# Reading an antibody interface with a Na+/H+ antiporter subunit

The starting design is an antibody Fv set against a Na+/H+ ion antiporter subunit from Pseudobacteriovorax antillogorgiicola. All structures and binding effects here are computed, and none is measured.

Target sequence: MSMINKPWLLTKFIGIYCADLFYSACKIAWDVATIRDHSSPGIVKVPLEKQSDPEVTLLANLITFSPGTMVVDLAPDKSFALVHFMFIDTPDEAIATIKTLESRILELLR

Starting design: VH: QVQLVQSGSELKKPGASVKVSCKASGYTDDYYYMHWVRQAPGQGLEWMGWIYGAGGKPTYADDFKGRFVFSLDTSVSTAYLQISSLKAEDTAVYYCARQESDRTGLYYWGQGTLVTVSS VL: DIVMTQSPLSLPVTPGEPASISCKSSQSLFDSYTEINFLAWYLQKPGQSPQLLIYWASNRASGVPDRFSGSGSGTDFTLKISRVEAEDVGVYYCKQDLSGYAFGQGTKLEIK

Co-folded model of the target and the binder:
């Protein structure tokens, strides 16, 4: 692992993660306040074959802590995870969001 | 590696109902979204909505809320589009398109089902 | 709702020449968190079902020849074919994947 960039990478990760939490919380509050059906619940399958057990654990915890998302299952061989979204506009957006979070976690752990 | 085979063309009168089937074969699991897309004669593609494969709630585009119902029969790997109270403007080719939940895009398409509604 | 507008609507092309199709959205398709533009391109060949060509504005789908390329960001997107072949005839659709889904009107590519 390169340690030279860890403080900057961690600061960037925390900042982006907190912004996403705030945005997600505001989106949920807006949907509740407007009594609108902006999305349907869905489940995204996330491949995990290249992640270690600590990386999978961190990813699952950060996803589940985010408002409106949670890891609902892991395959027995840990080849994929199932992520439930409470408010998604499109499956494509949900898939991209999860892939981006995964990429940022893996960057931090290297 | 997934193939989608739709039911044959239908000729219906206004006010009738039709149920289009879309059967998946090949390597499949329940972690997918089945989309429905309409194409009126000589016109472009219209997205109608999607349904999640493992008991998910359907999502309909605004213009397709009401008379259009998506459903699944997972025991035979088949998705259905039911159109009630058929109108002449429902005449179109209806496509099913499968999106795997681990990737972007509509990779697998059925061959289309022509539904013709005329007096 | 996001409206997708394509131009031209009809594009006659001489075989071997390049072709370019424009797609504009009424709202930005760029998501700042993912840094992805949620724009896809589809081709419907005569008598066939649509097929995916490009996803995320610039990524070629599996099996798509490298003469197809996508570019653009925000509200303006372009599909380019570097050297048109006879098998490329059909109707090309852009589709936004960000908020609901919506196709453009289609661009019919024909050989002169």
């Amino acid at each position: 692992m390169s340690m030279i960039n860890k403080p900057w990478l961690l600061t960037k990760f925390i900042g982006i993660y907190c912004a996403d939490l705030f945005y997600s919380a505001c989106k949920i509050a807006w949907d509740v306040a407007t009594i609108r059906d902006h999305s349907s619940p869905g489940i995204v399958k996330v491949p995990l074959e290249k992640q270690s057990d600590p990386e999978v654990t961190l990813l699952a915890n950060l996803i589940t802590f985010s408002p409106g998302t949670m890891v609902v299952d892991l395959a027995p061989d840990k080849s994929f995870a199932l992520v439930h979204f409470m408010f998604i506009d499109t499956p494509d957006e949900a898939i991209a969001t999860i892939k981006t979070l995964e990429s940022r976690i893996l960057e931090l752990l290297r | 590696q997934v193939q989608l085979v739709q039911s044959g063309s239908e000729l219906k009168k206004p006010g009738a109902s039709v149920k289009v089937s879309c059967k998946a074969s090949g390597y499949t699991d329940d972690y997918y979204y089945m989309h429905w897309v309409r194409q009126a004669p000589g016109q472009g593609l219209e997205w109608m909505g999607w349904i999640y494969g493992a008991g998910g709630k359907p999502t309909y585009a605004d213009d397709f809320k009401g008379r259009f119902v998506f459903s699944l029969d997972t025991s035979v790997s088949t998705a259905y589009l039911q159109i009630s109270s058929l109108k002449a403007e429902d005449t179109a080719v209806y496509y099913c398109a499968r999106q795997e939940s681990d990737r972007t895009g509509l990779y697998y398409w059925g061959q289309g089902t022509l539904v013709t509604v005329s007096s | 709702d996001i409206v997708m507008t394509q131009s031209p609507l009809s594009l006659p092309v001489t075989p071997g020449e390049p072709a370019s199709i424009s797609c504009k959205s009424s709202q930005s398709l760029f998501d700042s968190y993912t840094e992805i533009n949620f724009l896809a391109w589809y081709l419907q060949k005569p008598g066939q079902s649509p097929q995916l060509l490009i996803y995320w504005a610039s990524n070629r789908a599996s099996g798509v020849p490298d003469r197809f390329s996508g570019s653009g960001s925000g509200t303006d997107f372009t599909l380019k074919i570097s050297r048109v072949e006879a098998e490329d005839v059909g109707v090309y659709y852009c589709k936004q994947d960000l908020s609901g889904y919506a196709f453009g009107q289609g661009t019919k590519l024909e050989i002169k």

Numbering runs sequentially along each chain, not by an antibody scheme. The heavy chain lies along the target strand carrying Ile43 and Lys45, and the light chain covers helices bearing Asp20, Glu93 and Ala96. Both chains meet at target Pro91 and Asp92. The starting design is our first working design.

## Heavy-chain tyrosine 52 to leucine, light-chain serine 32 to phenylalanine

Suppose we claim this variant binds better than the working design. Do you agree? The prediction does, and both mutations are carried forward.

Leucine rests on target Ile43 as tyrosine did, so an aliphatic side chain seems sufficient for this hydrophobic contact. Light-chain position 32 makes no stable contact before or after. The contacts leave the gain unexplained.

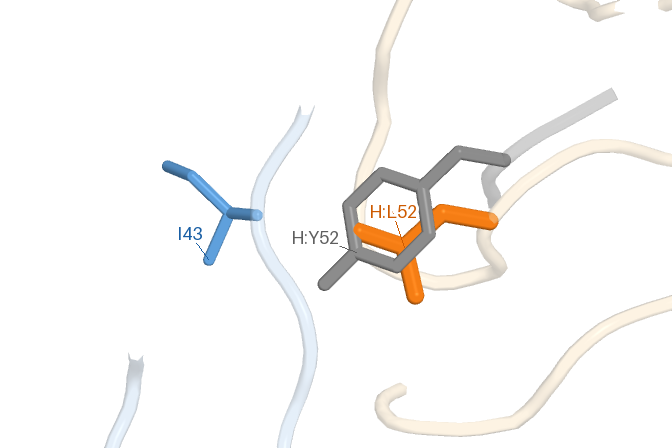
Heavy-chain tyrosine 52 to leucine beside target Ile43, with the old side chain gray, the new one orange and the target blue. Throughout, dashed lines are the polar contacts of just the one model drawn; the description keeps to bonds found in a majority of the models.

## Heavy-chain aspartate 29 to tryptophan and tyrosine 31 to glutamate

Does this pair raise, lower or preserve binding? It lowers predicted binding sharply.

Asp29 formed a salt bridge with target Lys45, while Tyr31 lay against target Lys45 and Leu82. The variant cannot be placed reliably, but losing both the charge partner and the ring plausibly loosens this strand.

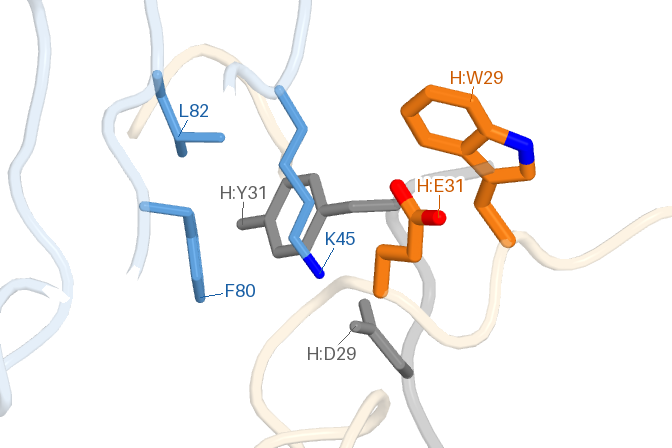
Heavy-chain aspartate 29 to tryptophan and tyrosine 31 to glutamate near target Lys45, Phe80 and Leu82.

## Heavy-chain aspartate 102 to tyrosine, light-chain tyrosine 101 to lysine

Could these mutations cost the binder some grip? Yes, the predicted grip loosens greatly.

Asp102 touched only target Pro47, whereas Tyr101 covered target Thr90, Pro91 and Asp92 and hydrogen-bonded to the last. Lysine could complement that acid but lacks a flat packing face. With no dependable pose, this remains an inference.

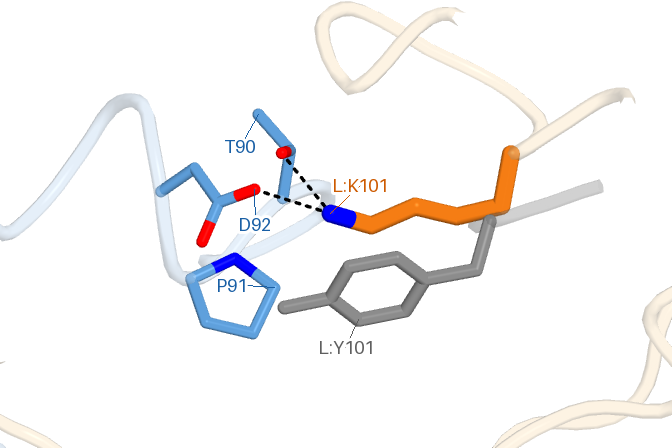
Light-chain tyrosine 101 to lysine beside target Thr90, Pro91 and Asp92.

## Light-chain tyrosine 33 to aspartate and tyrosine 101 to glutamine

Would you agree that this variant is the better binder? Disagree; it is predicted to bind far worse, and its placement is uncertain.

Tyr33 lay across target Asp20, Thr97 and Thr100, where aspartate would bring like charges together. Glutamine at 101 can still hydrogen-bond, but gives up the ring over target Pro91.

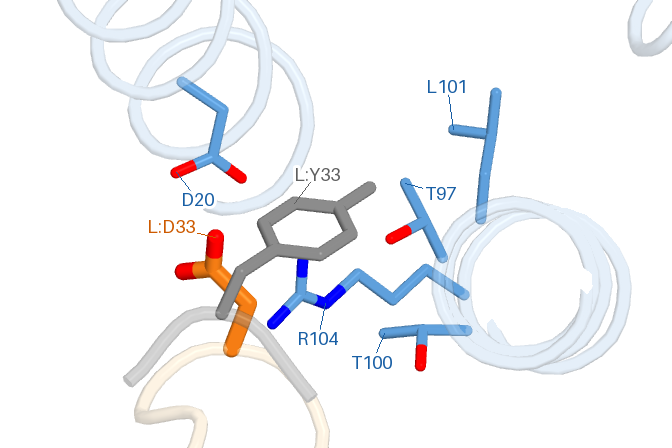
Light-chain tyrosine 33 to aspartate, laid onto the earlier design's pose, near target Asp20, Thr97 and Thr100.

## Light-chain phenylalanine 38 to valine and tyrosine 101 to leucine

Consider two aliphatic replacements for rings. Does binding rise, fall or hold? In the prediction it falls steeply, leaving no trustworthy pose.

Phe38 spanned target Asp92, Glu93 and Ala96, which valine may be too short to do. Leucine cannot supply Tyr101's hydrogen bond to target Asp92. Hydrophobicity alone appears insufficient for this pair.

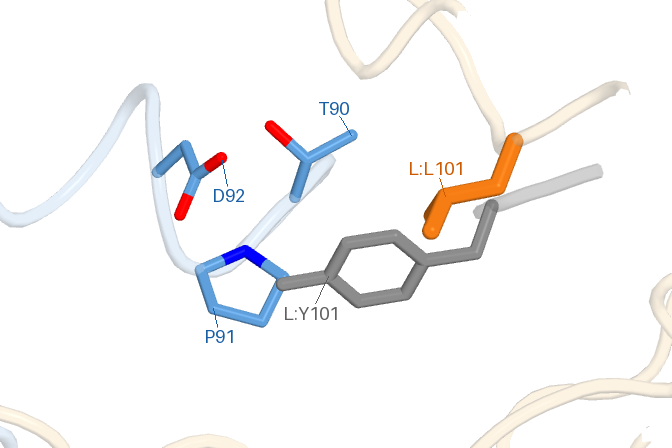
Light-chain tyrosine 101 to leucine beside target Thr90, Pro91 and Asp92.

## Light-chain phenylalanine 38 to arginine and aspartate 97 to arginine

Might two arginines weaken the hold? Yes, the computed hold is far weaker.

Asp97 sat close to the like charge of target Asp92, and Phe38 touched target Asp92 and Glu93, so positive charges look attractive. Yet no reliable pose emerges. Long, flexible side chains may fit poorly where the ring packed.

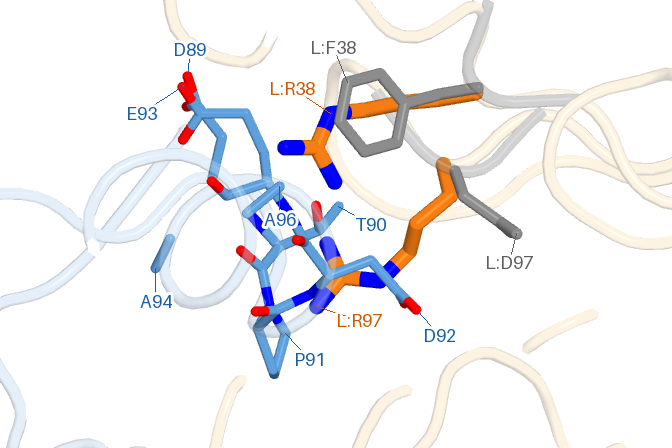
Light-chain phenylalanine 38 and aspartate 97, each to arginine, laid onto the earlier design's pose near target Asp92, Glu93 and Ala96.

## Light-chain tyrosine 33 to glutamine and aspartate 97 to lysine

Say this variant beats the working design. Agree or disagree? Disagree; its predicted binding is worse.

Lys97 forms a salt bridge with target Asp92 and keeps the backbone hydrogen bond to target Thr90. Gln33 reaches target Tyr23 and the backbone of Asp20, but abandons target Thr97, Thr100 and Arg104. That loss may outweigh the new charge pair.

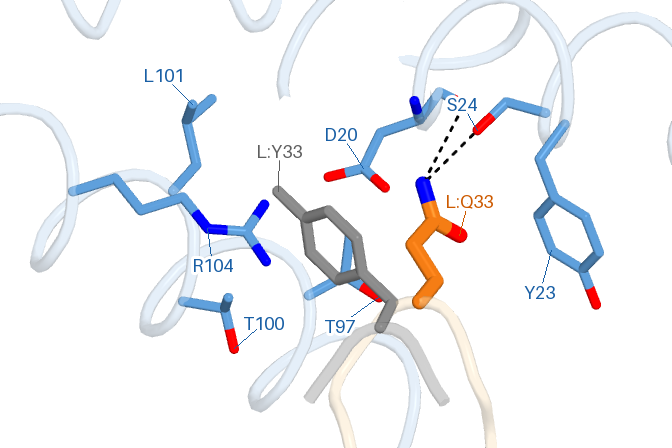
Light-chain tyrosine 33 to glutamine among target Asp20, Tyr23, Thr97 and Thr100.

## Light-chain aspartate 31 to tyrosine and tyrosine 33 to phenylalanine

Will binding go up, go down or stay level? It is predicted to go up, and both mutations join the working design.

Asp31 faced the like charge of target Glu93. Tyrosine instead packs against target Glu93 and Tyr23 and hydrogen-bonds to Asp20. Phe33 keeps the old ring's contacts and adds target Ile16 and Leu101. Relieved repulsion and wider hydrophobic contact could both contribute.

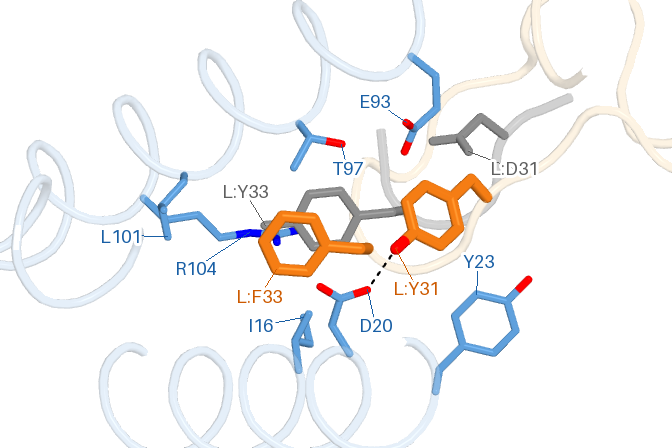
Light-chain aspartate 31 to tyrosine and tyrosine 33 to phenylalanine near target Ile16, Asp20, Tyr23, Glu93 and Leu101.

## Heavy-chain glycine 105 to glutamate, light-chain phenylalanine 38 to tyrosine

Could this pair loosen the grip? Yes, severely in the prediction, which finds no convincing pose.

Gly105 hydrogen-bonded through its backbone to target Asp92, so glutamate would add bulk and negative charge beside an acid. Tyrosine adds a hydroxyl where Phe38 met target Asp92, Glu93 and Ala96. Either could be responsible.

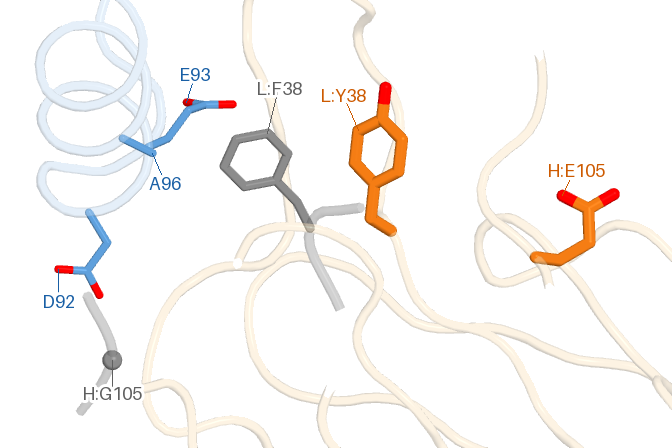
Heavy-chain glycine 105 to glutamate and light-chain phenylalanine 38 to tyrosine near target Asp92, Glu93 and Ala96.

## Heavy-chain threonine 104 to histidine, light-chain aspartate 97 to arginine

Is it fair to call this variant a better binder? No, it is modelled as worse.

Arg97 gains a salt bridge with target Asp92, but His104 only grazes that residue, where threonine packed against it. Heavy-chain Leu52 also loses target Pro41 and Ile43. Again, a new charge pair does not guarantee a gain.

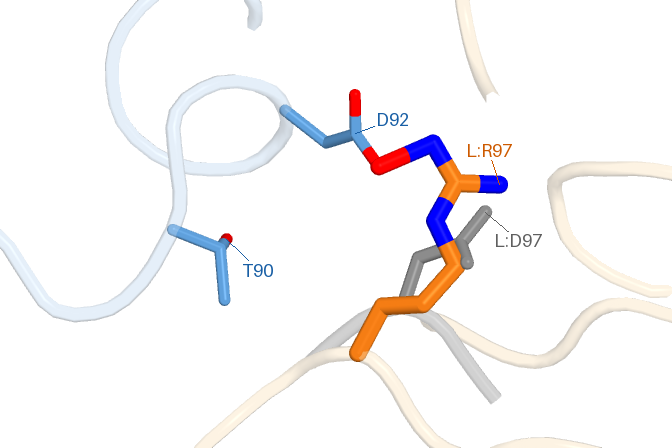
Light-chain aspartate 97 to arginine beside target Thr90 and Asp92.

## Heavy-chain tyrosine 31 to arginine, light-chain threonine 34 to isoleucine

Do these mutations strengthen, weaken or preserve binding? They weaken predicted binding greatly.

Ile34 keeps target Ala96 and adds Thr100. Arg31 keeps target Leu82 but trades Phe80 for Lys45, a fellow positive charge. Heavy-chain Tyr33 also loses its hydrogen bond to the target Ile43 backbone. Disruption along the strand is plausible, though isoleucine is not cleared.

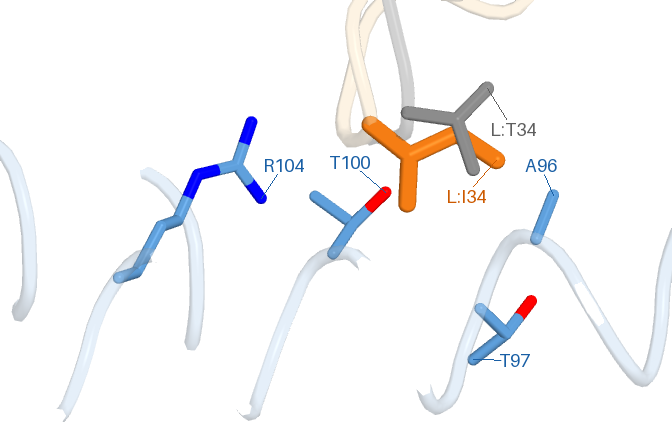
Light-chain threonine 34 to isoleucine near target Ala96 and Thr100.

## Heavy-chain tyrosine 33 to arginine, light-chain phenylalanine 38 to tyrosine

Is the binder's hold at risk here? Yes, the predicted hold weakens sharply.

Arg33 keeps target Pro91 and reaches Ile88, but loses Gly42 and the hydrogen bond to the Ile43 backbone. Tyr38 keeps target Glu93 and Ala96 while releasing Asp92. A charge against hydrophobic residues may be costly, as may the added hydroxyl.

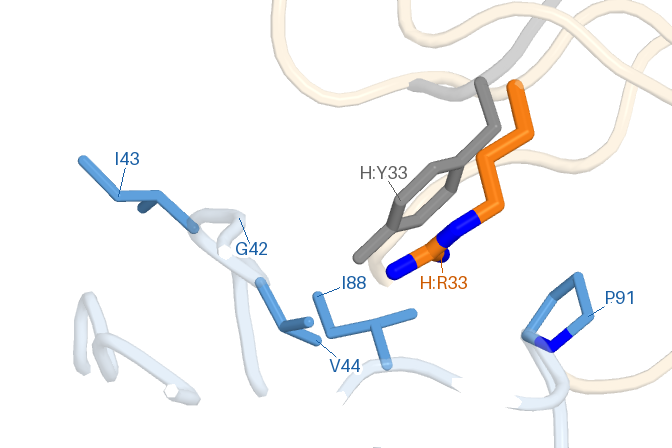
Heavy-chain tyrosine 33 to arginine among target Gly42, Ile43, Ile88 and Pro91.

## Heavy-chain tyrosine 33 to phenylalanine, light-chain phenylalanine 38 to leucine

Suppose we call this an improvement. Do you agree? The calculation disagrees, predicting worse binding.

Phenylalanine at heavy-chain 33 touches target Ile88 and Pro91, but loses Gly42 and has no hydroxyl for the Ile43 backbone. Leu38 retains only target Glu93, dropping Asp92 and Ala96. Thinner coverage of that helix may explain the decline.

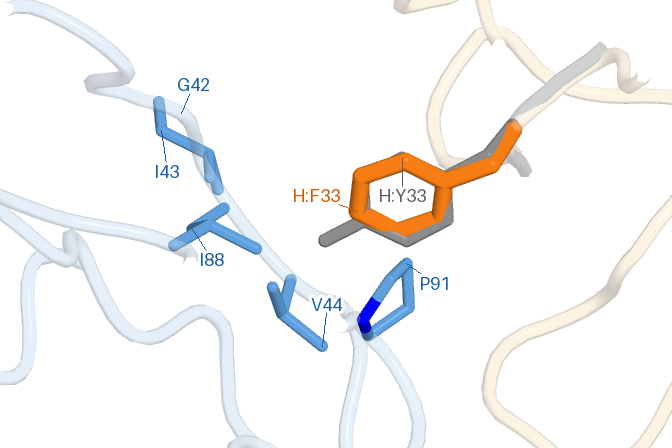
Heavy-chain tyrosine 33 to phenylalanine among target Gly42, Ile43, Ile88 and Pro91.

## Heavy-chain tyrosine 32 to serine and tyrosine 33 to isoleucine

Does this pair raise, lower or preserve binding? It raises predicted binding, and both mutations are kept.

Position 32 has no lasting target contact either way. Ile33 holds only target Pro91, so the hydrogen bond to the Ile43 backbone is dispensable here. Heavy-chain Ala54 now meets target Ile43, and heavy-chain Tyr31 and Ser101 meet target Lys45. Smaller side chains may let the loops resettle. Unlike the other variants at heavy-chain 33, this one also leaves light-chain Phe38 intact.

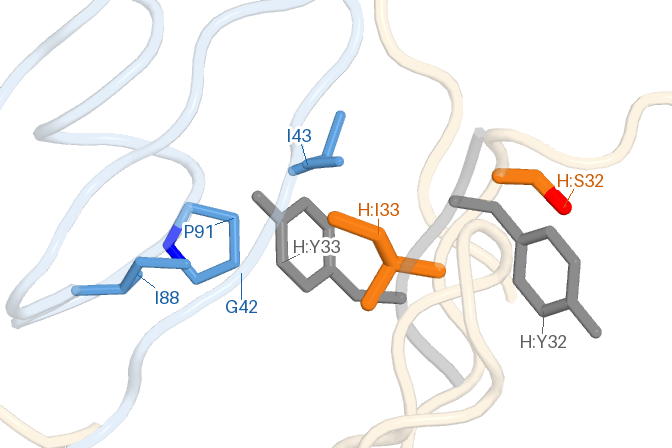
Heavy-chain tyrosine 32 to serine and tyrosine 33 to isoleucine near target Gly42, Ile43, Ile88 and Pro91.

## Light-chain phenylalanine 33 to arginine and phenylalanine 38 to arginine

Could these arginines cost some grip? Yes, a great deal of the predicted grip.

Arg33 forms a salt bridge with target Asp20, and Arg38 with target Glu93. However, the rings' packing on target Ile16, Ala96, Thr97, Thr100 and Leu101 disappears. Exposed salt bridges compete with water and probably cannot repay that loss.

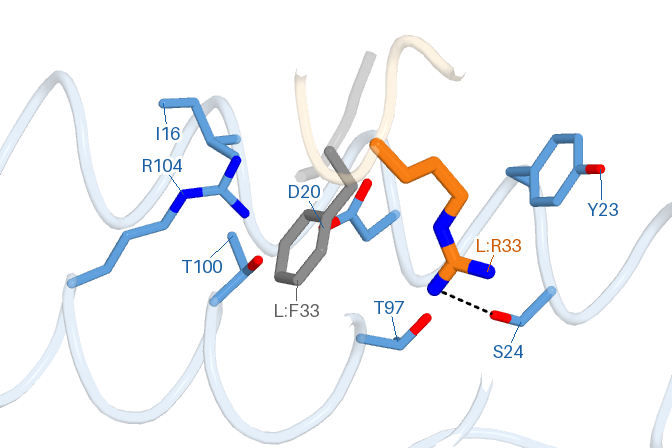
Light-chain phenylalanine 33 to arginine near target Ile16, Asp20, Tyr23 and Thr100.

## Light-chain glutamate 35 to aspartate and serine 99 to valine

Would you accept that this variant binds better? The prediction puts it about equal, so the working design stays.

The shorter Asp35 loses glutamate's salt bridge with target Arg104. Val99 settles against target Asp89, which serine only brushed. These effects may cancel, or both may be small.

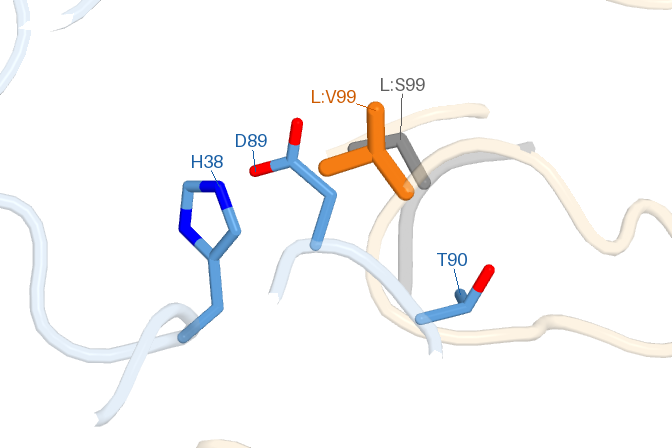
Light-chain serine 99 to valine near target Asp89 and Thr90.

## Light-chain tyrosine 31 to valine and tyrosine 101 to alanine

Does binding rise, fall or hold with these smaller residues? It is predicted to fall a long way.

Val31 loses target Asp20 and Tyr23 and scarcely reaches Glu93. Ala101 gives up the whole target Thr90 to Asp92 stretch, and heavy-chain Gly105 loses its hydrogen bond to target Asp92. Both replacements look too short to bridge the interface.

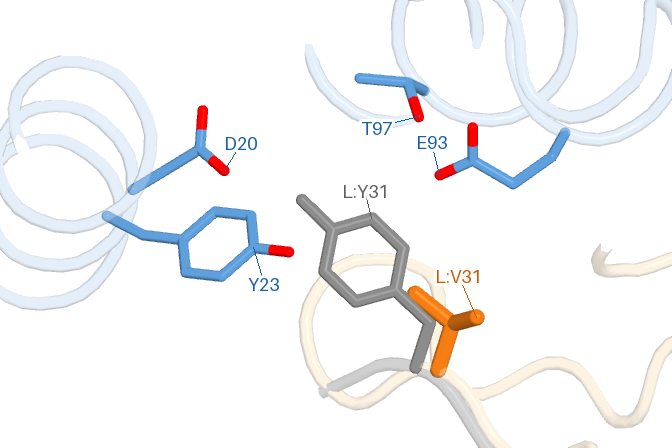
Light-chain tyrosine 31 to valine near target Asp20, Tyr23 and Glu93.

## What does this target want?

The best design carries heavy-chain Ser32, Ile33 and Leu52 with light-chain Tyr31, Phe32 and Phe33. It is predicted to bind far better than the start, with a confidently modelled interface.

Final design: VH: QVQLVQSGSELKKPGASVKVSCKASGYTDDYSIMHWVRQAPGQGLEWMGWILGAGGKPTYADDFKGRFVFSLDTSVSTAYLQISSLKAEDTAVYYCARQESDRTGLYYWGQGTLVTVSS VL: DIVMTQSPLSLPVTPGEPASISCKSSQSLFYFFTEINFLAWYLQKPGQSPQLLIYWASNRASGVPDRFSGSGSGTDFTLKISRVEAEDVGVYYCKQDLSGYAFGQGTKLEIK

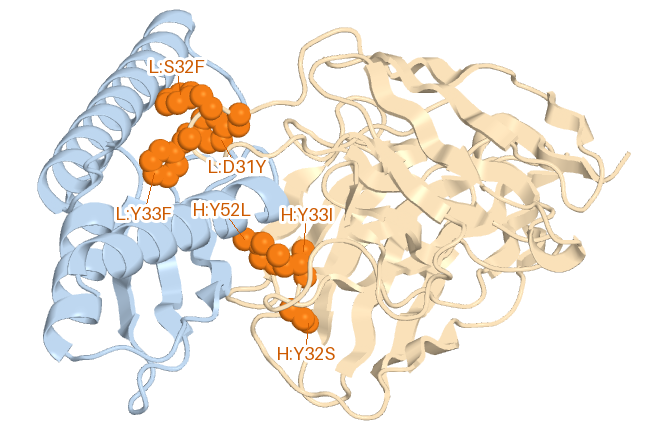
The final complex, with the target pale blue, the binder pale orange and side chains that differ from the start as orange spheres.

The predictions favor light-chain rings across the target helices: Tyr31 to hydrogen-bond with target Asp20, Phe33 to reach target Ile16 and Leu101, and Phe38 to cover target Glu93 and Ala96. Light-chain Phe32, initially out of contact, now rests on target Ile16, Ala19, Asp20 and Tyr23.

Around target Pro91 and Asp92, they favor light-chain Tyr101 for packing and hydrogen bonding, heavy-chain Gly105 for a close backbone approach, and a compact hydrophobic residue at heavy-chain 33. Along the strand, they favor keeping heavy-chain Asp29 and Tyr31 against target Lys45, with leucine at heavy-chain 52.

They disfavor trading the light-chain rings for charged or small residues, even to gain a salt bridge. Every variant that alters light-chain Phe38 or Tyr101 fares worse. Because all mutations come in pairs, though, each single-position preference remains an inference.